# Reading a nanobody interface, one substitution at a time

The target is a helix-turn-helix protein from Gammaproteobacteria.

Target sequence: MTRNMNTPVARWRARMGLSQRAAAEALGMALSSYQDQERGINRQTGQPIRTPLTLLLACAAIERGIAPVE

Starting nanobody, the first parent sequence (both chains are numbered sequentially): QVQLQESGGGLVQAGSSLRLACAATGSTSGLSARGWYRQAPGKQRGMVAIIRKDGITLYADSVKGRFTISRDNAKNTVYLQMNSLKPEDTATYYCHAVLLSGSGYGGDFYDYWGQGTQVTVSS

A model of the two together, with the target as the first chain:
């Protein structure tokens, strides 16, 4: 396990320039849940987190300015 | 190890303009998007303006049409031109940057914040 994971979510936030709080708000996530995903490790269990496909697609949609479906 | 230094804050009357600057120094080759956030007393720090590496800009609705973010890559500096200032723009303004070192999952990821510069707009 790497000490500092450069996860897909971390790379996305870096491209967007959002603070962690702003990123969590944009994704509709609790801040602590967002931070776990960005870090790539569940803080409670110490286990690696695999980034869900749905989260990756949400990040891509936000980056491209695509509104949520109704 | 990146240092962000803001400048250009001050006390001005409503309707005035100010230009903030944020110079980045140190190991800056991994910096990506740059931005400005602000925090008024009793409020959370909120996004004001972002400029992405690809040049796309984002603005809070409250500042659209009045504020413009720009950058000078040669000076490693980002600017916030603030026109038609209102008392509600009064806040501490912080510059923000994210650094990625390396690529893929094996790299490091860091946020950097400046110490803040006060903007006070009197009516």
């Amino acid at each position: 396990m790497t000490r500092n994971m450069n996860t897909p979510v971390a790379r996305w936030r870096a491209r967007m320039g959002l603070s962690q709080r702003a990123a969590a708000e944009a994704l509709g996530m609790a801040l602590s849940s967002y931070q776990d995903q960005e870090r790539g490790i569940n803080r409670q269990t110490g286990q690696p987190i695999r980034t869900p496909l749905t989260l990756l697609l949400a990040c891509a949609a936000i980056e491209r300015g695509i509104a949520p479906v109704e | 190890q990146v240092q962000l230094q803001e400048s250009g804050g001050g006390l001005v009357q409503a309707g005035s303009s100010l230009r903030l600057a944020c110079a980045a120094t140190g190991s800056t080759s991994g910096l990506s998007a740059r931005g400005w956030y602000r925090q008024a007393p009793g409020k959370q720090r909120g996004m004001v303006a972002i400029i992405r590496k690809d040049g796309i800009t984002l603005y809070a609705d409250s500042v659209k049409g009045r504020f413009t973010i720009s950058r000078d890559n040669a000076k490693n500096t980002v600017y916030l031109q603030m026109n038609s200032l209102k008392p509600e723009d009064t806040a501490t303004y912080y510059c923000h940057a994210v650094l990625l070192s390396g690529s893929g999952y094996g790299g490091d990821f860091y946020d950097y914040w400046g110490q803040g510069t006060q903007v006070t707009v009197s009516s």

Every structure and binding effect described here is a computed estimate, not a measurement, and would need experiments to confirm it.

## Round 1: L58Y

Would L58Y, in the binder's CDR2, make the binder better?

Result: Probably not; it is predicted to be worse, so the parent sequence stays. In the parent, the binder's Leu58 makes only light contact with the target's Met16. With Tyr58 the model settles on no reliable placement, so there are no new contacts to read. Tyrosine is much bulkier than leucine and carries a polar hydroxyl, which may suit this spot beside a nonpolar methionine less well.

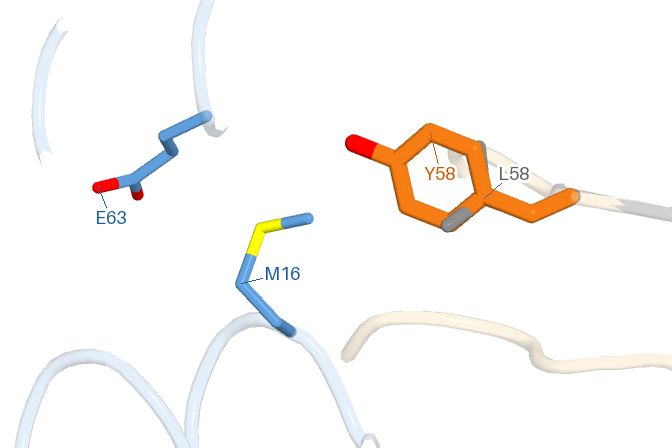
Close-up of L58Y laid onto the earlier design's pose, with the old side chain in gray, the new one in orange, and the target's Met16 and Glu63 in blue. Throughout, dashed lines are the polar contacts of just the one model drawn; a bond that most other predictions lack is treated as absent in the text.

## Round 2: I56Y + L58I

Is the I56Y + L58I variant, with both changes in CDR2, predicted to be the better binder here?

Result: No, predicted worse, and the parent sequence is kept. Binder Ile56 has no lasting contact with the target beforehand, while binder Leu58 lightly touches target Met16. Neither new side chain gets a trustworthy position in the model. Leucine to isoleucine is a mild change of shape, and Ile56 had no contact to lose, so the contacts do not explain the drop or say which substitution is responsible.

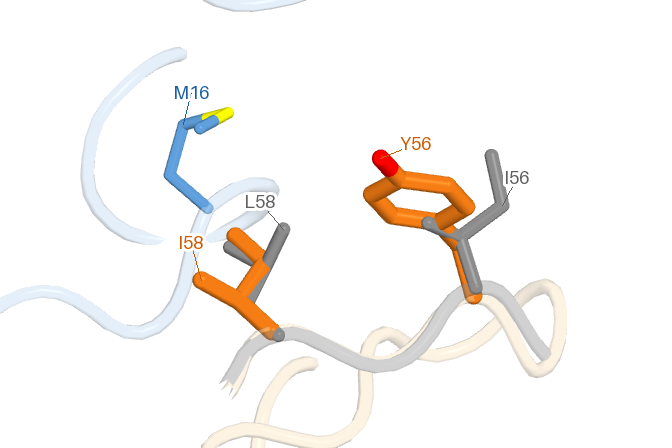
Close-up of L58I and I56Y laid onto the earlier design's pose, with the target's Met16.

## Round 3: H96W

Does H96W, at the start of the binder's CDR3, leave binding intact?

Result: No, it is predicted to impair binding badly, and the parent sequence stands. Binder His96 sits lightly against Gly17, Leu18 and Ser19, a loop of the target. The model cannot place Trp96 with confidence. This is a single substitution, so the predicted loss belongs to it alone. A likely reason is size: tryptophan is far larger than histidine and may not be accommodated where the original fits.

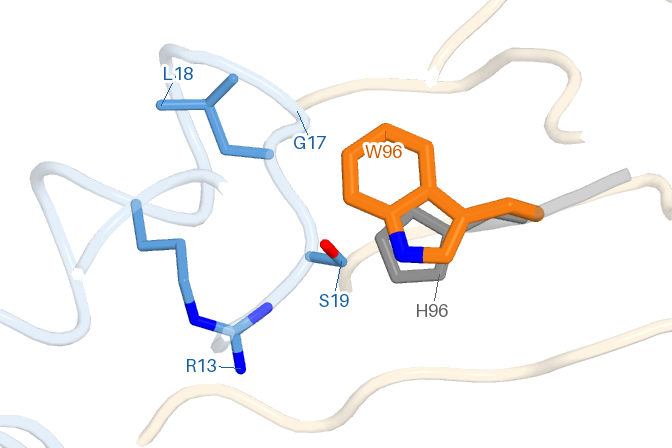
Close-up of H96W laid onto the earlier design's pose, with the target's Arg13, Gly17, Leu18 and Ser19.

## Round 4: I56Y + D111E

Classify the effect of I56Y (CDR2) + D111E (CDR3) on binding to the target as increased, decreased, or unchanged.

Result: Increased, by prediction, and both substitutions enter the parent sequence. Binder Asp111 starts with a salt bridge to target Arg13. Glu111 keeps that bridge, adds one to target Arg3, and pairs backbone to backbone with target Met1. Glutamate has the same charge on a longer side chain, which probably helps it serve two arginines. Tyr56 gains only faint contact with target Ile62 and Gly65.

Nearby, binder Gly107 gains a backbone hydrogen bond with target Met5, and binder Asp108 now rests against target Thr2, while binder Ser32 loses its hydrogen bond to the backbone of target Ala14. The two substitutions arrive together, so their shares cannot be separated.

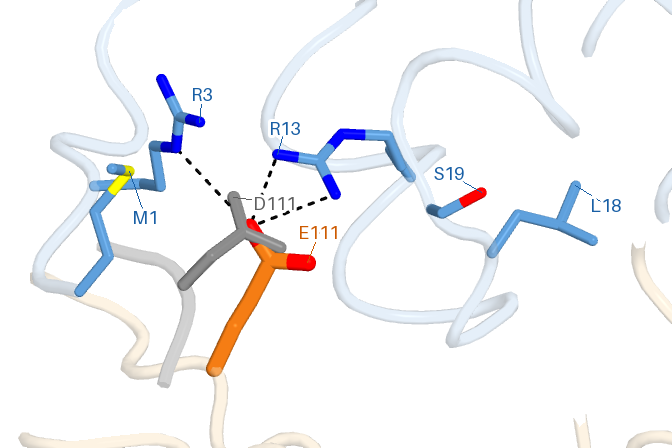
Close-up of D111E, with the target's Met1, Arg3, Arg13, Leu18 and Ser19.

## Round 5: S32N

Would S32N, in the binder's CDR1, make the binder better?

Result: Probably, yes; it is predicted to be better, and Asn32 joins the parent sequence. Binder Ser32 lightly touches target Ala14, and Asn32 instead lightly touches target Arg15. Both side chains are polar and uncharged, with asparagine the larger. The contact is faint before and after, so it does little to explain the gain.

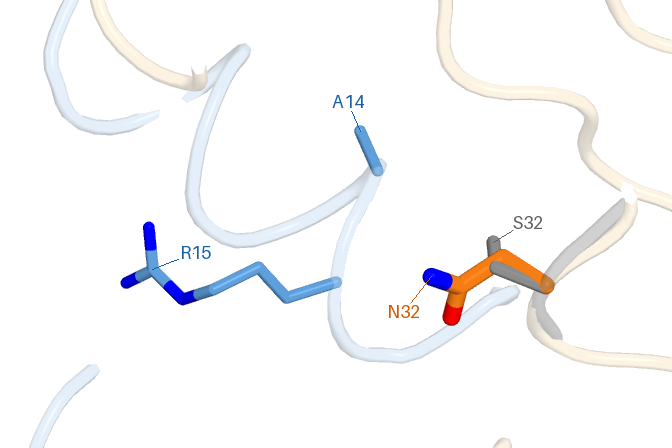
Close-up of S32N, with the target's Ala14 and Arg15.

## Round 6: L58V + Y105W

Is the L58V (CDR2) + Y105W (CDR3) variant predicted to be the better binder here?

Result: No, predicted worse, and the parent sequence is unchanged. Binder Leu58 has a slight contact with target Leu18, and binder Tyr105 a slight one with target Arg11. Val58 and Trp105 hold neither. Valine is shorter than leucine, which may cost it reach.

Elsewhere, the backbone hydrogen bonds from binder Gly107 to target Met5 and from binder Phe109 to target Arg3 disappear, as does the contact between binder Asp108 and target Thr2. Binder Ile50 gains contact with target Gly17, and binder Phe109 with target Ala10. The pair leaves the blame undivided.

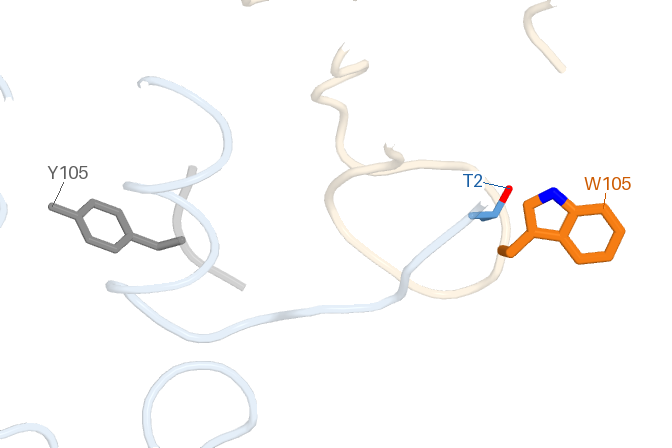
Close-up of Y105W, the old binder laid onto the new pose, with the target's Thr2.

## Round 7: A33E + D108M

Does A33E (CDR1) + D108M (CDR3) leave binding intact?

Result: No, it is predicted to impair binding severely, so neither change is kept. Binder Ala33 lies lightly against target Arg15, Met16 and Gly17, and binder Asp108 rests on target Thr2. Neither replacement has a dependable modelled position. Glutamate is much larger than alanine, so crowding at position 33 is one plausible cause, but the pair does not isolate it.

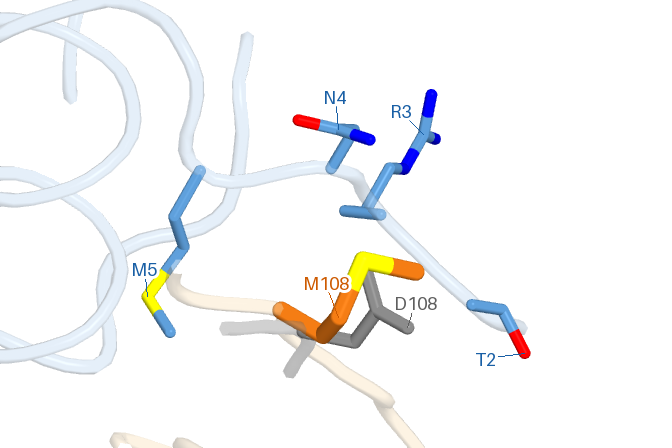
Close-up of D108M laid onto the earlier design's pose, with the target's Thr2, Arg3, Asn4 and Met5.

## Round 8: L58I

Classify the effect of L58I, in the binder's CDR2, on binding to the target as increased, decreased, or unchanged.

Result: Unchanged, by prediction, and the parent sequence keeps Leu58. The light contact moves from target Leu18 to target Met16. Both side chains are nonpolar and equal in size, which fits a neutral result.

The wider contacts teach something too. The same gains and losses seen around binder Ile50, Gly107, Asp108 and Phe109 in round 6 appear again here, without a predicted penalty. Those shifts alone therefore do not account for the earlier loss.

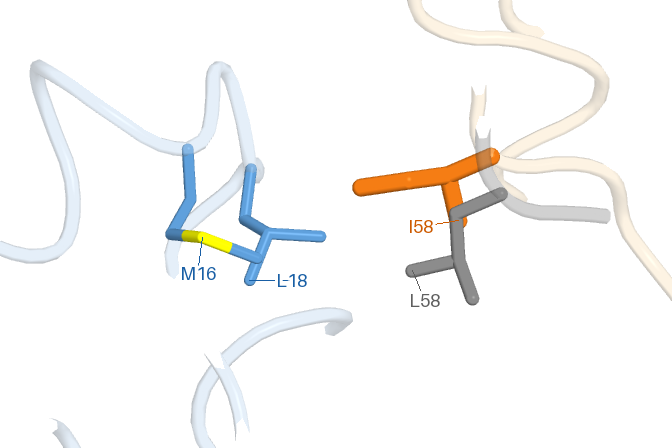
Close-up of L58I, with the target's Met16 and Leu18.

## Round 9: V98R + F109Y

Would V98R + F109Y, both in CDR3, make the binder better?

Result: Probably not; it looks far worse in the prediction, and the parent sequence stays. Binder Val98 lies against target Ala14. Binder Phe109 touches target Arg3, Met5, Arg13 and Ala14, and shares a backbone hydrogen bond with Arg3. The model gives neither new residue a firm position. Exchanging nonpolar valine for a long, charged arginine beside an alanine is a plausible cause, though Tyr109 may contribute.

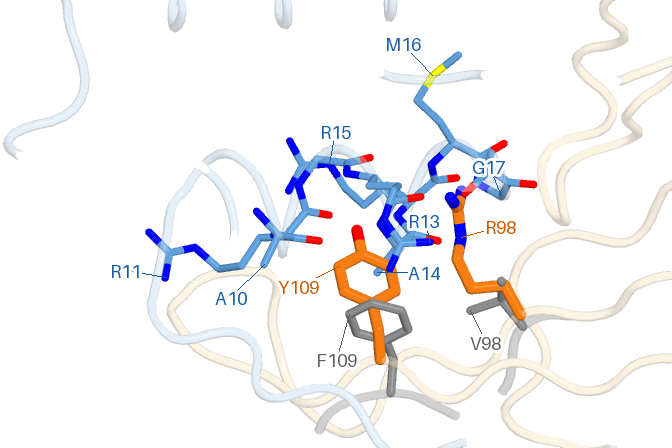
Close-up of F109Y and V98R laid onto the earlier design's pose, with the target's residues from Ala10 to Leu18.

## Round 10: Y105D

Is the Y105D variant, changed in CDR3, predicted to be the better binder here?

Result: No, predicted worse, and Tyr105 remains in the parent sequence. Binder Tyr105 has a slight contact with target Arg11, and Asp105 has no lasting one. An acid near an arginine sounds attractive, but opposite charge helps only if the groups meet. Aspartate is much smaller than tyrosine and probably falls short. Here the substitution stands alone, so the predicted loss is its own.

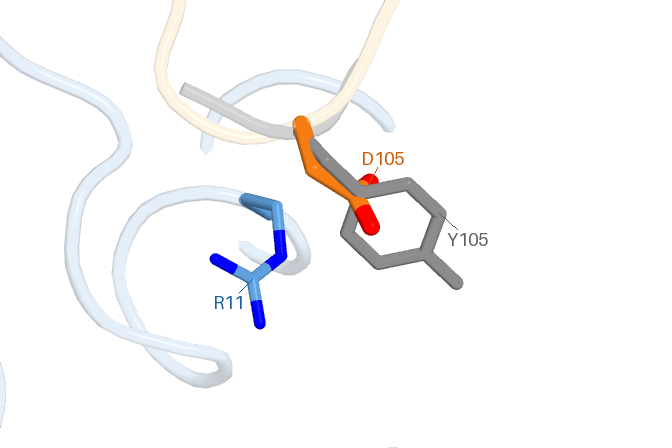
Close-up of Y105D, with the target's Arg11.

## Round 11: R52T + Y56N + G107F + Y110F

Does R52T + Y56N (CDR2) + G107F + Y110F (CDR3) leave binding intact?

Result: No, it is predicted to impair binding severely, and all four are dropped. Binder Arg52 lies along target Met16, and its side chain hydrogen-bonds to the backbone of target Glu63. Binder Tyr56 is near target Ile62 and Gly65, Gly107 pairs with the backbone of Met5, and Tyr110 rests on Thr2. None of the replacements is placed reliably. Threonine is much shorter than arginine and probably cannot do both of its jobs, but four simultaneous changes hide the main culprit.

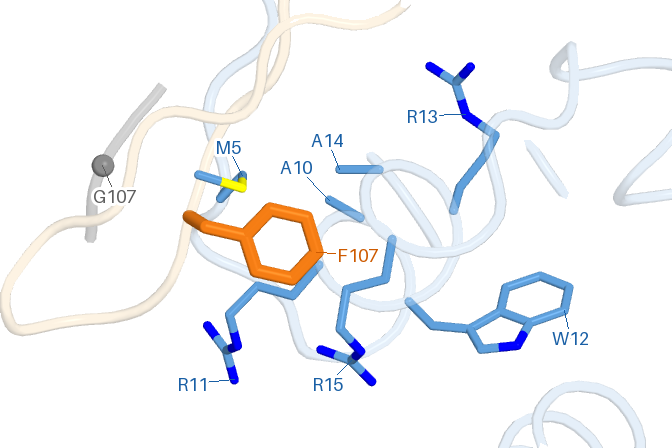
Close-up of G107F laid onto the earlier design's pose, with the target's Met5 and its residues from Ala10 to Arg15.

## Round 12: V98D + G107W + D108Y + F109M

Classify the effect of V98D + G107W + D108Y + F109M, all in CDR3, on binding to the target as increased, decreased, or unchanged.

Result: Decreased, and by a wide margin in the prediction; the parent sequence holds. The four original residues form a run of contacts: binder Val98 with target Ala14, Gly107 with the backbone of Met5, Asp108 with Thr2, and Phe109 with Arg3, Met5, Arg13 and Ala14. The model finds no convincing arrangement for the replacements. Aspartate again puts a charge where a nonpolar side chain met alanine, a likely handicap, but the round cannot rank the four.

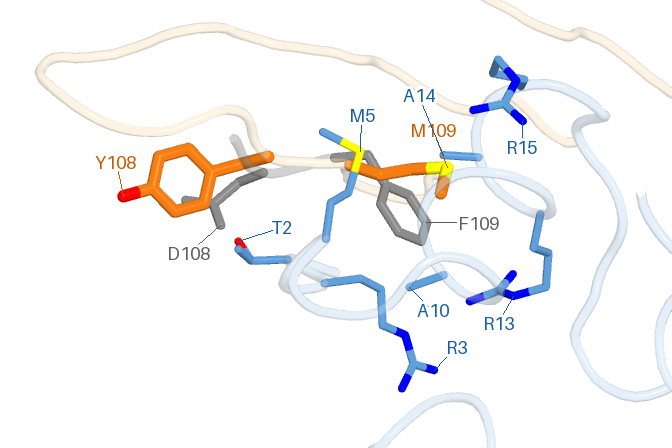
Close-up of F109M and D108Y laid onto the earlier design's pose, with the target's Thr2, Arg3, Met5, Ala10, Arg13, Ala14 and Arg15.

## Round 13: K53S

Would K53S, in the binder's CDR2, make the binder better?

Result: Probably not; it looks worse in the prediction, and Lys53 stays. Neither Lys53 nor Ser53 has a lasting contact with the target. Elsewhere, binder Phe109 gains contact with target Ala10, and binder Asp108 loses its contact with target Thr2. Round 8 shows both shifts without a penalty, so the contacts leave this result unexplained.

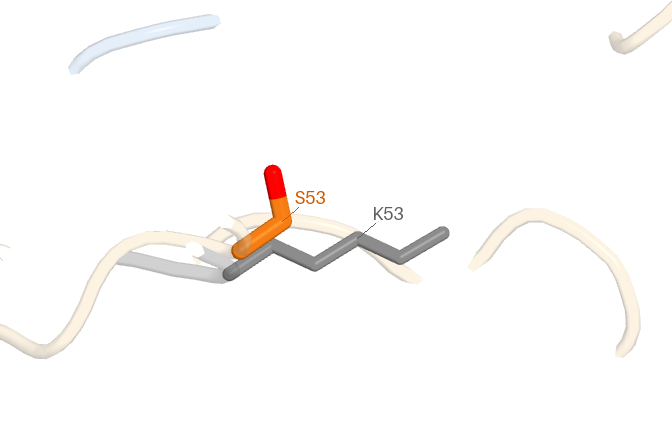
Close-up of K53S, with no target residue close enough to be drawn.

## Round 14: I50A + D108Q

Is the I50A (CDR2) + D108Q (CDR3) variant predicted to be the better binder here?

Result: No, predicted far worse, and the parent sequence is retained. Binder Ile50 presses against target Met16 and Leu18, while Ala50 only grazes Met16 and Gly17. Gln108 still rests on target Thr2, as Asp108 does. Some contacts even appear: binder Leu58 with Met16, Tyr105 with Asn6, and a hydrogen bond from the backbone of Gly106 to Asn6. They do not rescue the variant. Alanine's smaller nonpolar surface is the likelier weakness, though the two changes are untested apart.

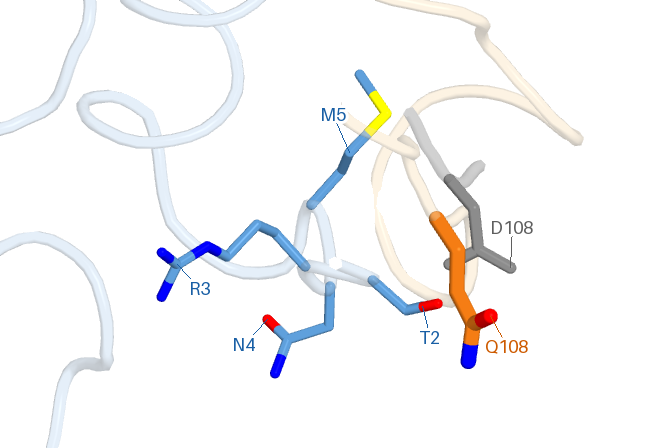
Close-up of D108Q, with the target's Thr2, Arg3, Asn4 and Met5.

## Round 15: N32S + K53S + L58I + D108S

Does N32S (CDR1) + K53S + L58I (CDR2) + D108S (CDR3) leave binding intact?

Result: Yes, and it is predicted to improve it; all four enter the parent sequence, alongside Tyr56 and Glu111. Ser32 returns to a faint contact with target Ala14, Ser53 still touches nothing lasting, and Ile58 grazes Met16. Ser108 trades contact with Thr2 for light touches on Thr2, Arg3, Asn4 and Met5. Binder Ile50 gains Gly17, Tyr105 gains Asn6, and Phe109 gains Ala10.

Alone, K53S is predicted to hurt and L58I to be neutral, so the gain is not a simple sum of known effects. The contacts do not settle which change, or which combination, matters.

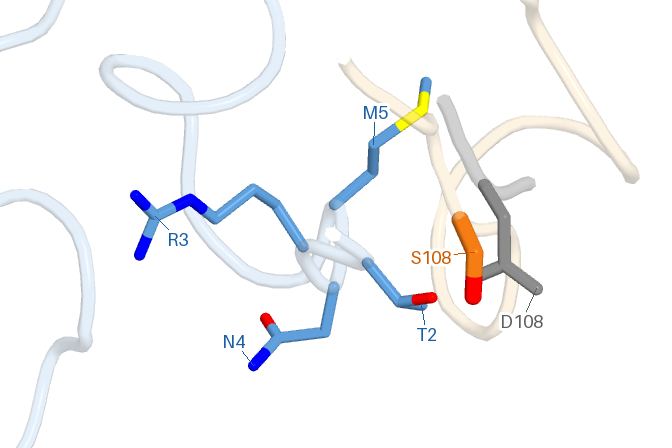
Close-up of D108S, with the target's Thr2, Arg3, Asn4 and Met5.

## Round 16: I50V + F109Y

Classify the effect of I50V (CDR2) + F109Y (CDR3) on binding to the target as increased, decreased, or unchanged.

Result: Decreased, strongly so in the prediction, and the parent sequence stays. Val50 only skims target Met16, Gly17 and Leu18, where Ile50 sits firmly on Gly17 and Leu18. Tyr109 keeps its backbone bond with Arg3 and gains a hydrogen bond to Arg13, but loses contact with Ala10. Binder His96, Val98 and Trp113 also lose contacts with Gly17, Ala14 and Ser19. Valine's smaller side chain probably covers less nonpolar surface, and one new hydrogen bond does not offset the combined losses.

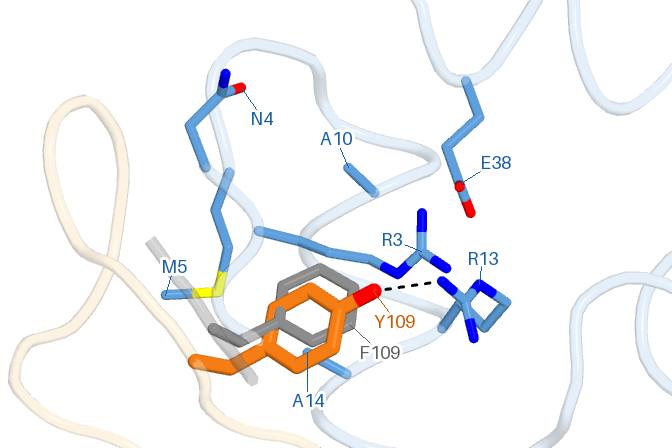
Close-up of F109Y, with the target's Arg3, Asn4, Met5, Ala10, Arg13, Ala14 and Glu38.

## Round 17: V98S + Y105W

Would V98S + Y105W, both in CDR3, make the binder better?

Result: Probably not; it looks far worse in the prediction, and neither change is kept. Ser98 still touches target Ala14 and even hydrogen-bonds to its backbone. Trp105 reaches Asn6 through a backbone hydrogen bond, in place of Tyr105's side-by-side contact. Binder Ser32, His96 and Ser108 gain contacts as well. Against this, binder Gly107 and Phe109 lose their backbone bonds with target Met5 and Arg3. Serine is less nonpolar than valine, which may matter beside alanine, but the pair cannot prove it.

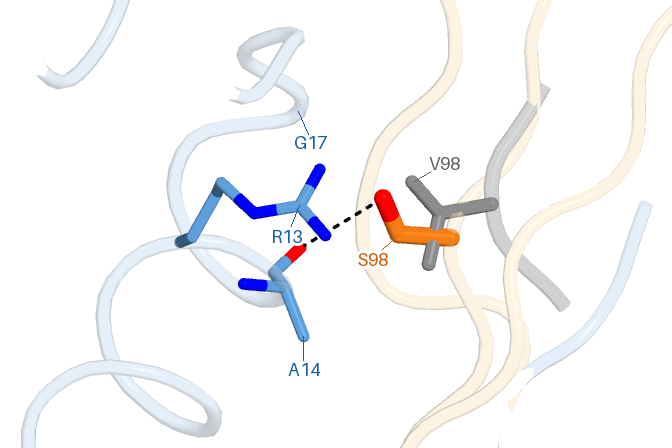
Close-up of V98S, with the target's Arg13, Ala14 and Gly17.

## The final design

The best design is the parent sequence from round 15. It differs from the start by I56Y, K53S, L58I, D108S and D111E, and is predicted to be a far better binder than the start.

Final sequence: QVQLQESGGGLVQAGSSLRLACAATGSTSGLSARGWYRQAPGKQRGMVAIIRSDGYTIYADSVKGRFTISRDNAKNTVYLQMNSLKPEDTATYYCHAVLLSGSGYGGSFYEYWGQGTQVTVSS

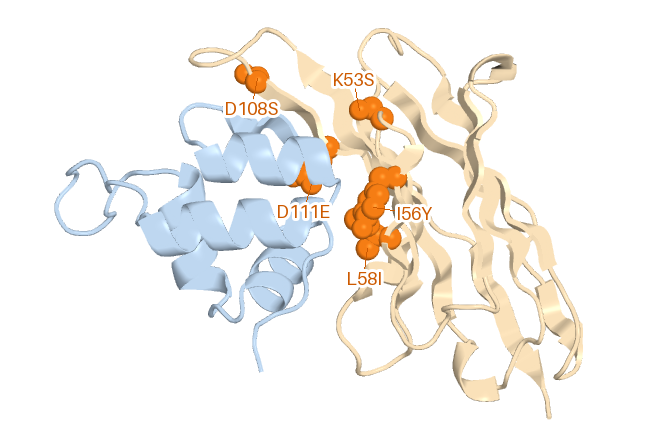
The whole final complex, with the target in pale blue, the binder in pale orange, and the side chains that differ from the start as orange spheres.

## What this target wants from a binder

The predictions favor a nonpolar core. Position 50 is best kept as isoleucine, against target Gly17 and Leu18: alanine and valine both appear in strongly losing rounds. Position 98 favors valine beside Ala14, since arginine, aspartate and serine all accompany large losses. Position 109 favors phenylalanine over tyrosine or methionine. None of these three positions was tested alone, so the pattern is suggestive, not proven.

The single substitutions speak more clearly. Position 96 favors histidine over tryptophan, and position 105 favors tyrosine over aspartate. Position 58 accepts leucine or isoleucine, but not tyrosine.

Around target Arg3 and Arg13, the predictions favor an acid at position 111, with glutamate reaching both, though its gain came together with Tyr56. Arg52 is worth keeping for Met16 and the backbone of Glu63, and Gly107 for its backbone bond with Met5; both were changed only within larger losing sets.

Positions 32, 53 and 108 call for caution, because their effects seem to depend on the company they keep. Above all, the predictions warn against putting charge or extra polarity into the nonpolar core, and against trusting a new hydrogen bond to repay lost contacts.